The target was an Imm1 family immunity protein from Streptomyces, or possibly one domain of it. Its binding site consisted mostly of loops, with a few strand and helix residues, and mixed aromatic side chains with acidic and other polar groups.

Target sequence: MILAFDHLGETRRIDGPEDVSRSLDEVFGNAPGAEIHVKAEWVFLENEGDQTPISMLEVSANMQNGLGGVVWFAGWDGARRFKKNPEDQQDDLGDHFWLSDSDNPPDFDPEVMSDHYSPLYFDPRCVLPITEIRKVVEEYCRIQGNRPAGINWVAGTQGGSRYTTDA

Starting minibinder, 89 residues: MRRGRLRAYFRGLARRLRRMAEEEEDPARARRIRRIADRLEEKLDALEAVVDLDDLSEDEARFHKDRFTSALAFFLGIYGISYEEFAAA

This is the structural model for those sequences.
Amino acid sequence: MILAFDHLGETRRIDGPEDVSRSLDEVFGNAPGAEIHVKAEWVFLENEGDQTPISMLEVSANMQNGLGGVVWFAGWDGARRFKKNPEDQQDDLGDHFWLSDSDNPPDFDPEVMSDHYSPLYFDPRCVLPITEIRKVVEEYCRIQGNRPAGINWVAGTQGGSRYTTDA
Amino acid sequence: MRRGRLRAYFRGLARRLRRMAEEEEDPARARRIRRIADRLEEKLDALEAVVDLDDLSEDEARFHKDRFTSALAFFLGIYGISYEEFAAA
Repeated sequence: MILAFDHLGETRRIDGPEDVSRSLDEVFGNAPGAEIHVKAEWVFLENEGDQTPISMLEVSANMQNGLGGVVWFAGWDGARRFKKNPEDQQDDLGDHFWLSDSDNPPDFDPEVMSDHYSPLYFDPRCVLPITEIRKVVEEYCRIQGNRPAGINWVAGTQGGSRYTTDA
Repeated sequence: MRRGRLRAYFRGLARRLRRMAEEEEDPARARRIRRIADRLEEKLDALEAVVDLDDLSEDEARFHKDRFTSALAFFLGIYGISYEEFAAA
């Protein structure tokens, strides 16, 4: 498996925890004139040059308020790899886009843009501080593309809208 | 005039995906196909709120068409659906 990082239309390979930290510093950097809306993706691939990911972690943030949102999803092969027990009837990990589910969401709309040309925004209930998002990305990379356990997740759309959980 | 033509094209892609999901025997795969359709409809709904699809230049229309079809091809791939399979639906 190979870890790739996609930011500002450029893709590069990530090798080791120091490289992960540099990618996070690039996305959330403190440079003057930095963009207000940021988006980046960390992607596990089976082989270099593959177009179909094993899984992907998408991060969006509004740098004016330091809040962001996360989407995780697995490809067909990734979902099979990440199953702990094939007999687990609750294992729908590969069936959805999964959104960060905040324990302490803001009481305002933080305008976290998930798609800036449509545009689309995360449900405020799915929004976390950037400090928590850094930890989520670090875990994702450490656990080789599985869904991070350090936060809660809810099924939703890739654009940041929650599904009802009653089904 | 090409009013609504791009809108109808994108809605048609989503409808084709939903029809494909209805015919799919594997419930997990059917759910994944529906998620792709949900994504395309979500993008289109948001875009229509800020862009008049009936008043696009030829270059603007090509830009949006290329972005939607590229997104579709990508998501078909990650859910194990070949473009040939989609095109035959």

Binder helix 2 made largely polar contacts around target Asp95, Asp115 and Thr157 to Tyr163. Binder helix 3 laid hydrophobic side chains against target Pro53, Phe73 and Phe97. All structures and effects on binding described here were predicted by a model, not measured in the laboratory. Each variant was compared with the baseline, the best design so far, which was initially the starting sequence.

## Variant 1: L47Y

L47Y underperformed badly in silico. Binder Leu47, in helix 2, had shared a backbone hydrogen bond with target Ser118, and the variant could not be placed reliably on the target. Tyrosine can make the same backbone bond, so its bulk was the likelier problem.

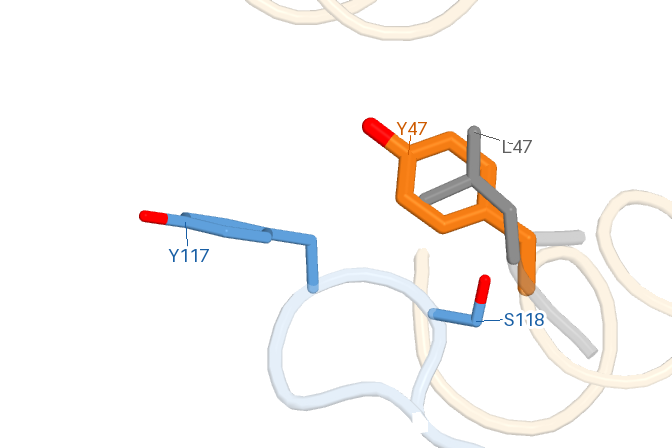
L47Y beside target Tyr117 and Ser118, with the old side chain gray, the new one orange and target residues blue. Only one of the repeated predictions is pictured each time, with dashes for its possible hydrogen bonds; the discussion ignores those that don't recur across predictions.

## Variant 2: F75Q

F75Q was predicted to diminish binding sharply. In helix 3, binder Phe75 had nestled against target Phe73, Phe97 and Gln158. Glutamine left the binding mode uncertain, probably because a polar amide replaces an aromatic ring poorly in such hydrophobic surroundings.

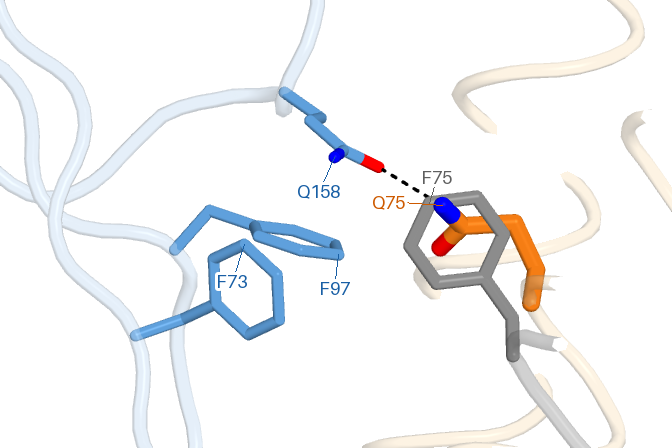
F75Q with target Phe73, Phe97 and Gln158.

## Variant 3: G80Y

With G80Y, the design fell far below the baseline in silico. Binder Gly80 sat in a loop without a persistent target contact, and the variant gave no dependable complex, so contacts did not explain the loss. The loop may need glycine's small size or backbone freedom.

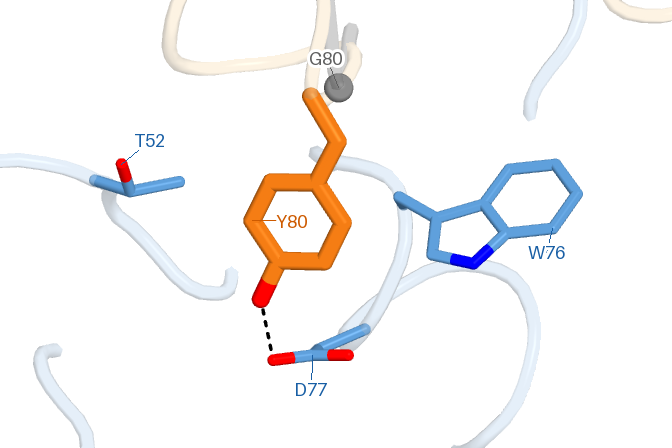
G80Y near target Thr52, Trp76 and Asp77.

## Variant 4: A28Y

A28Y greatly diminished predicted binding. Binder Ala28, in helix 2, had only grazed target Asp95. No trustworthy arrangement emerged with tyrosine, whose ring may have been too large for this edge of the interface.

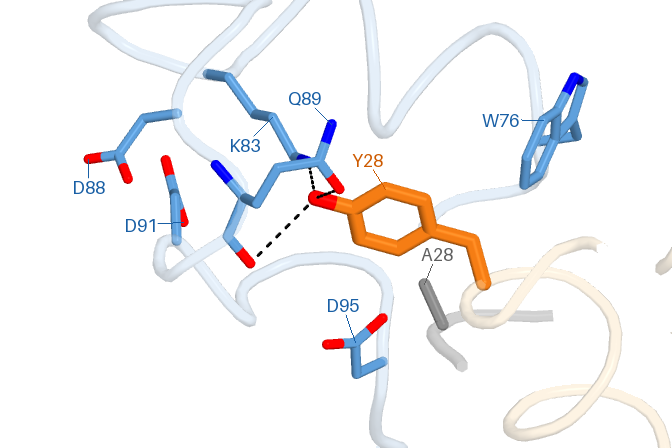
A28Y with target residues including Trp76, Asp91 and Asp95.

## Variant 5: D38K/F74N

The pair D38K/F74N underperformed by a wide margin in silico. Binder Asp38 in helix 2 had hydrogen-bonded to target Tyr163, while binder Phe74 in helix 3 had rested on target Pro53 and Met56. The new contacts were unresolved, and either the charge reversal or the lost hydrophobic surface could have been responsible.

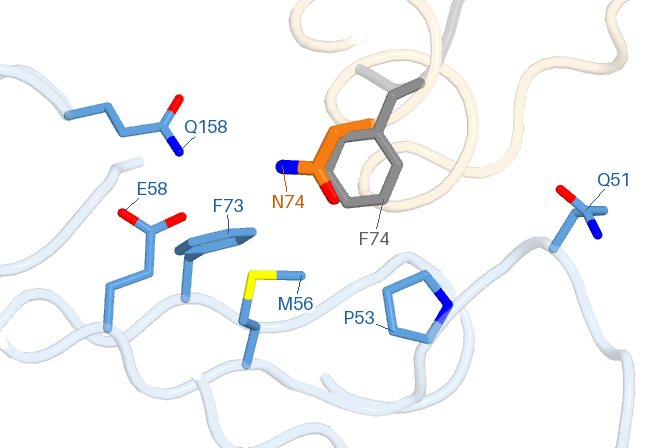
F74N with target residues including Pro53, Met56 and Phe73.

## Variant 6: E42H/I78E

Predicted binding dropped steeply with E42H/I78E. Binder Glu42, in helix 2, had touched target Leu120 and hydrogen-bonded to Thr157, Ser161 and the Gly159 backbone. Binder Ile78, in helix 3, had lain against target Thr52, Pro53 and Phe73, with a backbone hydrogen bond to Trp76. The variant did not dock convincingly, perhaps because it both disturbed a polar network and put a charge on a largely nonpolar patch.

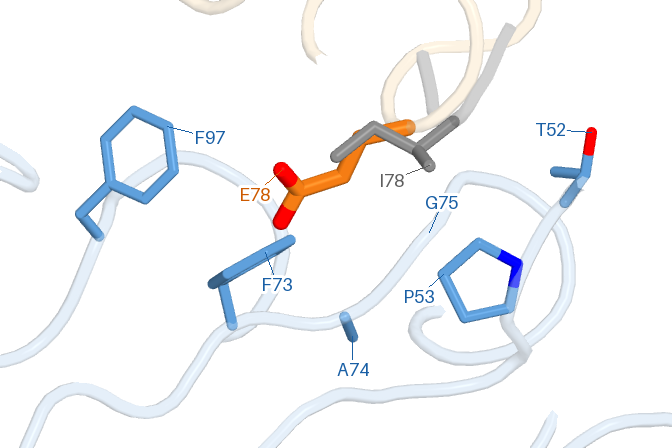
I78E, overlaid on the baseline pose, with target residues including Thr52, Pro53 and Phe73.

## Variant 7: H64F/R67F

H64F/R67F strongly underperformed the baseline in silico. In binder helix 3, His64 had made no lasting target contact, whereas Arg67 had leaned on target Tyr117. The model could not position the variant with any certainty. Two new rings may have suited this polar stretch poorly, though their effects were not separated.

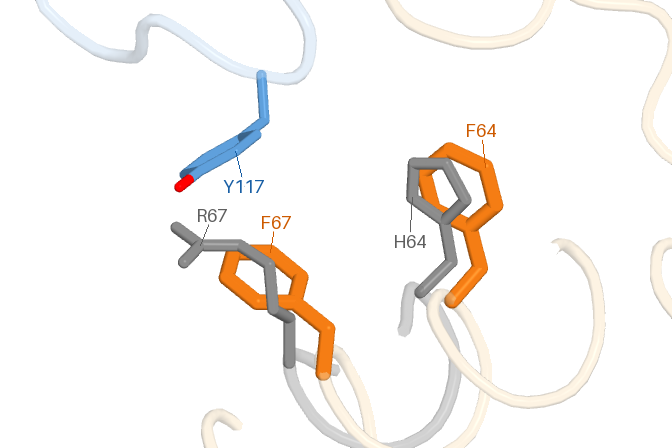
H64F and R67F beside target Tyr117.

## Variant 8: E42D/F75Q

Combining substitutions as E42D/F75Q was predicted to diminish binding severely. Aspartate shortened the binder side chain that had reached target Thr157, Gly159 and Ser161, and glutamine removed the ring facing target Phe73 and Phe97. No reliable complex resulted. Since F75Q alone had already caused a large loss, this said little about E42D.

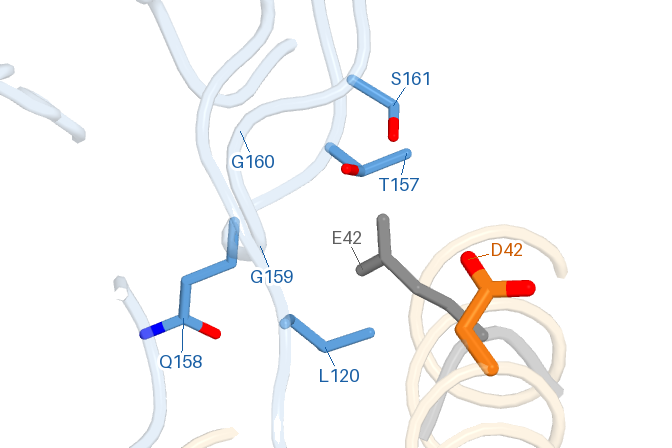
E42D with target Leu120 and Thr157 through Ser161.

## Variant 9: E42Y

On its own, E42Y underperformed heavily in silico. The tyrosine's contacts could not be established. A bulky, neutral phenol probably could not reproduce the hydrogen bonds that the binder's carboxylate had accepted from target Thr157, Gly159 and Ser161.

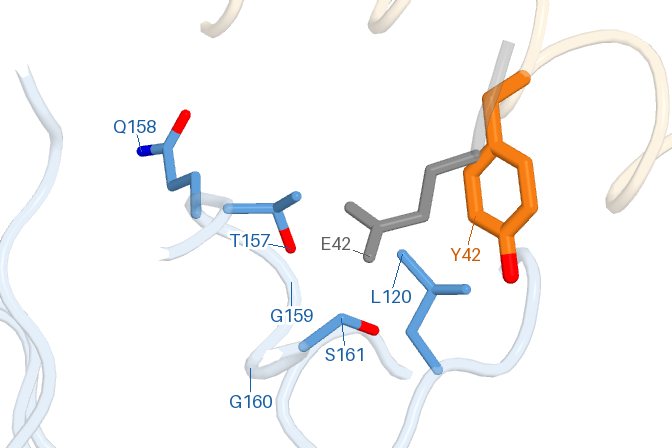
E42Y beside target Leu120 and the Thr157 to Ser161 loop.

## Variant 10: F75E

A large fall in predicted binding followed F75E. As with glutamine here, the binder lost its well-defined placement once the ring against target Phe73 and Phe97 was gone. Both results suggested a need for nonpolar contact, and burying a charge would add a further cost.

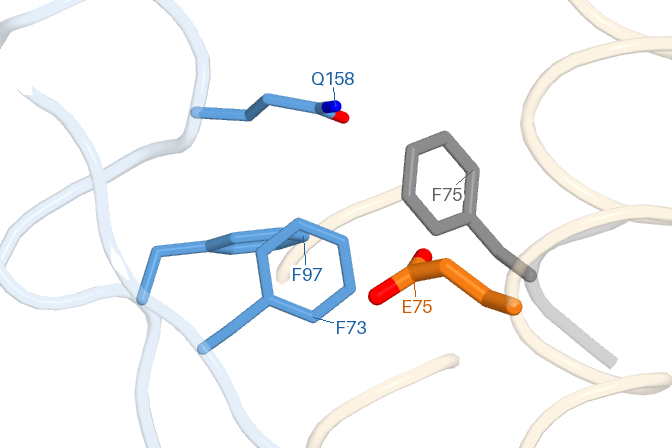
F75E among target Phe73, Phe97 and Gln158.

## Variant 11: R31M/D38P

R31M/D38P trailed far behind the baseline in silico. In helix 2, binder Arg31 had formed a salt bridge with target Asp95, and binder Asp38 had bonded to target Tyr163. Methionine carries no charge and proline tends to break helices, so either could have accounted for the poorly defined complex.

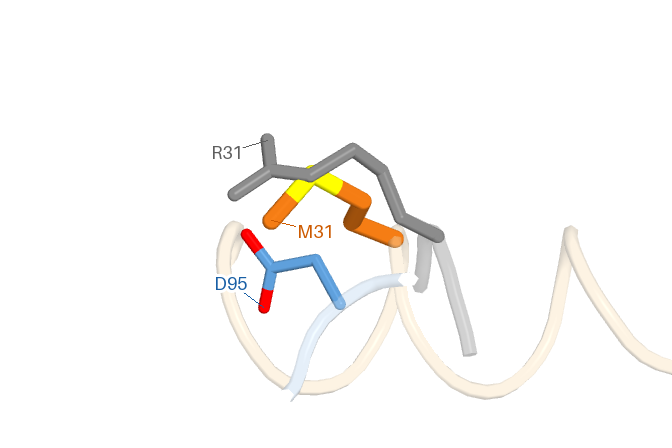
R31M, overlaid on the baseline pose, beside target Asp95.

## Variant 12: K43R

K43R was predicted to diminish binding greatly. Binder Lys43, in helix 2, had formed a salt bridge with target Asp115. Arginine kept the charge yet yielded no credible binding mode, suggesting that its broader guanidinium group did not fit as lysine's amine had.

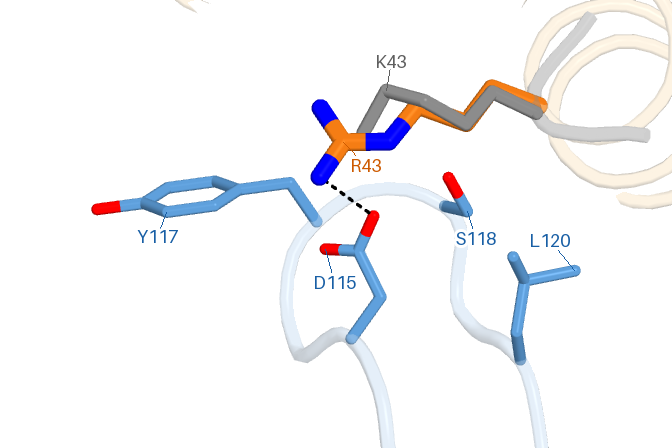
K43R with target Asp115, Tyr117, Ser118 and Leu120.

## Variant 13: E42D/K43F

In silico, E42D/K43F underperformed drastically. It shortened the binder's reach toward target Thr157 and Ser161 and removed the positive partner of target Asp115. The resulting interface was uncertain, and the loss could not be assigned to either substitution alone.

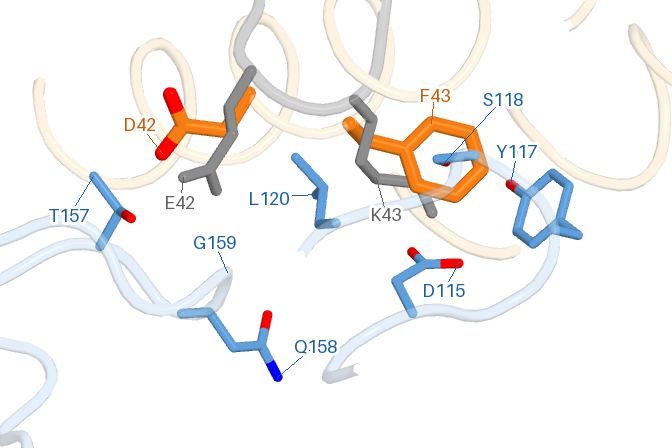
E42D and K43F, overlaid on the baseline pose, with target residues including Asp115, Leu120 and Thr157.

## Variant 14: Y79L

Y79L diminished predicted binding, though less severely than the preceding variants. Binder Tyr79, in helix 3, had rested against target Phe97, and the leucine variant lacked a dependable placement. Leucine is hydrophobic but may have been an incomplete substitute for contact between rings.

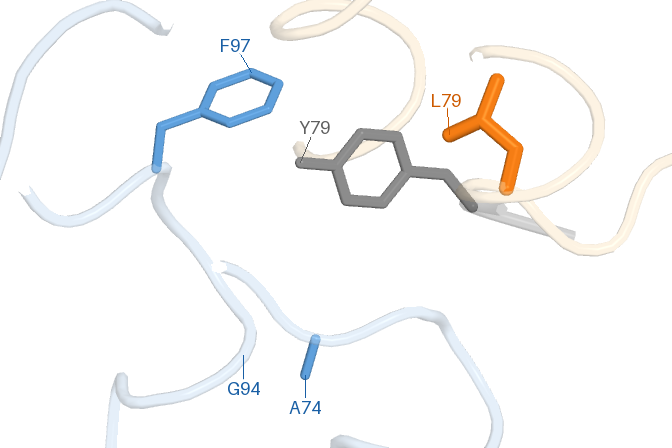
Y79L near target Ala74, Gly94 and Phe97.

## Variant 15: E42A

The E42A variant underperformed sharply in silico. Alanine removed the binder group that had bonded to target Thr157, Gly159 and Ser161, and no clear docking remained. With both a small residue and the large tyrosine faring badly, loss of glutamate's polar contacts seemed a better explanation than crowding alone.

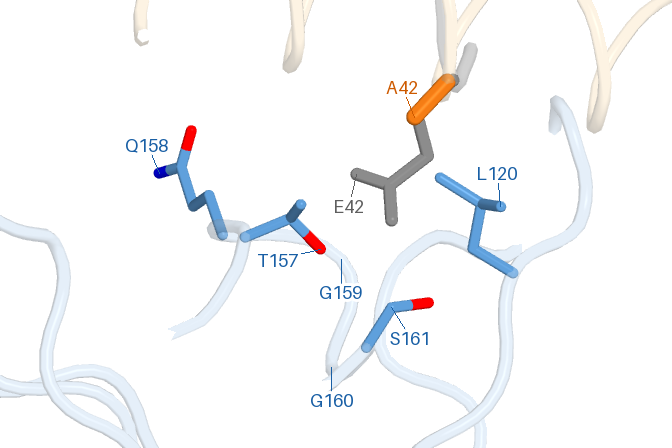
E42A, overlaid on the baseline pose, with target Leu120 and Thr157 through Ser161.

## Variant 16: R32K/D38S

Modelled binding was much diminished by R32K/D38S. Binder Arg32, in helix 2, had touched target Trp76, hydrogen-bonded to the Gly94 backbone and paired with Asp95. Lysine offers fewer hydrogen-bonding groups, and serine at binder position 38 might not reach target Tyr163. The complex was too uncertain to distinguish these explanations.

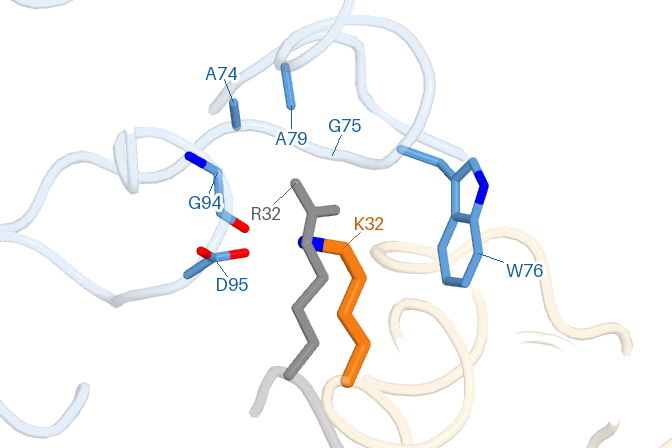
R32K with target residues including Trp76, Gly94 and Asp95.

## Variant 17: G77E/I78M

G77E/I78M outperformed the baseline in silico. In helix 3, binder Gly77 had only brushed target Thr52, whereas Glu77 settled against it. Binder Met78 kept isoleucine's contacts with target Pro53 and Phe73 and the backbone bond to Trp76, while trading Thr52 for Ala74 and Gly75. Elsewhere, binder Arg35 and Asp38 gained close contact with target His96 and Tyr163, respectively.

Flexible methionine may have followed this surface better while staying nonpolar, and glutamate favors a helix more than glycine does. Neither substitution was tested alone, and both were carried into the new baseline.

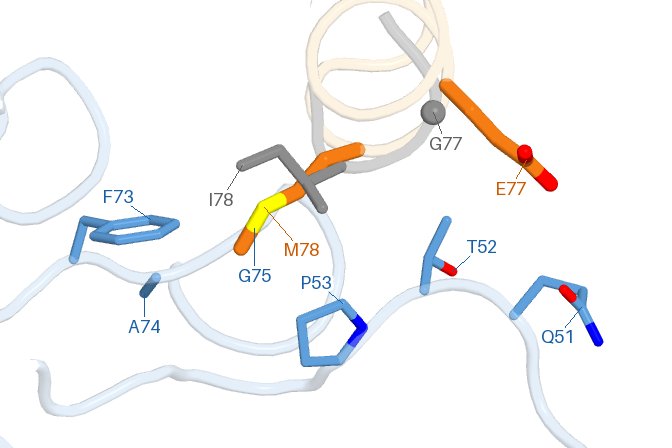
G77E and I78M with target Gln51 through Pro53 and Phe73 through Gly75.

## Variant 18: R39N

Added to that baseline, R39N was predicted to boost binding and was kept. Binder Arg39, in helix 2, had formed a salt bridge with target Asp115 and a hydrogen bond to Gln158, but lay near the target's positively charged Lys39. Binder Asn39 instead touched target Phe97 and hydrogen-bonded to the Gln158 backbone. Relief of repulsion and a more compact fit plausibly outweighed the lost salt bridge.

Other contacts shifted too. Binder Arg31 reached target His96, and binder Glu77 hydrogen-bonded to target Thr52. Binder Glu42 bonded to target Ser161 but released the Gly159 backbone, and the packing just gained by binder Arg35 and Asp38 disappeared.

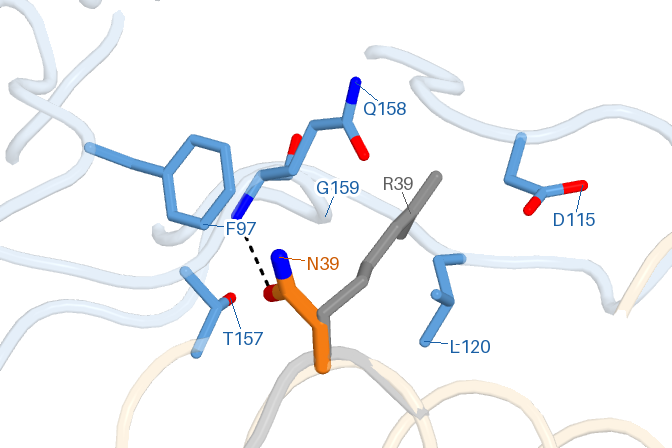
R39N with target residues including Phe97, Asp115 and Gln158.

## The resulting design

The best design carried R39N/G77E/I78M. It far outperformed the starting sequence in silico, and its interface was predicted with confidence.

Final sequence: MRRGRLRAYFRGLARRLRRMAEEEEDPARARRIRRIADNLEEKLDALEAVVDLDDLSEDEARFHKDRFTSALAFFLEMYGISYEEFAAA

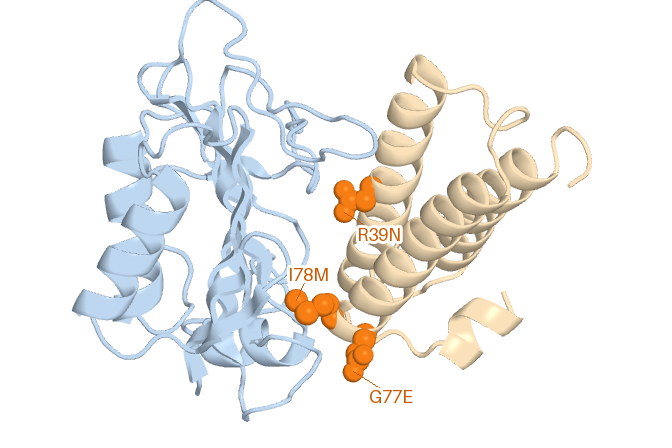
The final complex, with the target pale blue, the binder pale orange and the R39N, G77E and I78M side chains as orange spheres.

## What this target wants

Along binder helix 2, the predictions favored closely matched polar side chains: Glu42 for target Thr157 and Ser161, Lys43 for target Asp115, and a compact, neutral Asn39 for target Phe97 and the Gln158 backbone. Binder Arg31 and Arg32 paired with target Asp95, while binder Arg35 and Asp38 bonded to target His96 and Tyr163, although their individual contributions were not isolated.

Along binder helix 3, the predictions favored nonpolar cover for target Pro53, Phe73 and Phe97, supplied by Phe74, Met78 and, on the clearest evidence, Phe75. Binder Met78 was favored together with Glu77, which engaged target Thr52, and binder Phe63 and Arg67 met target Tyr117. Tyrosine was preferred to leucine at binder position 79, though it was not among the final contacts.

The models argued against polar or charged replacements for binder Phe75, against removing the Glu42 carboxylate, and against bulky tyrosine at binder positions 28, 47 and 80. Even arginine in place of Lys43 greatly diminished predicted binding, suggesting that side-chain shape mattered here as well as charge.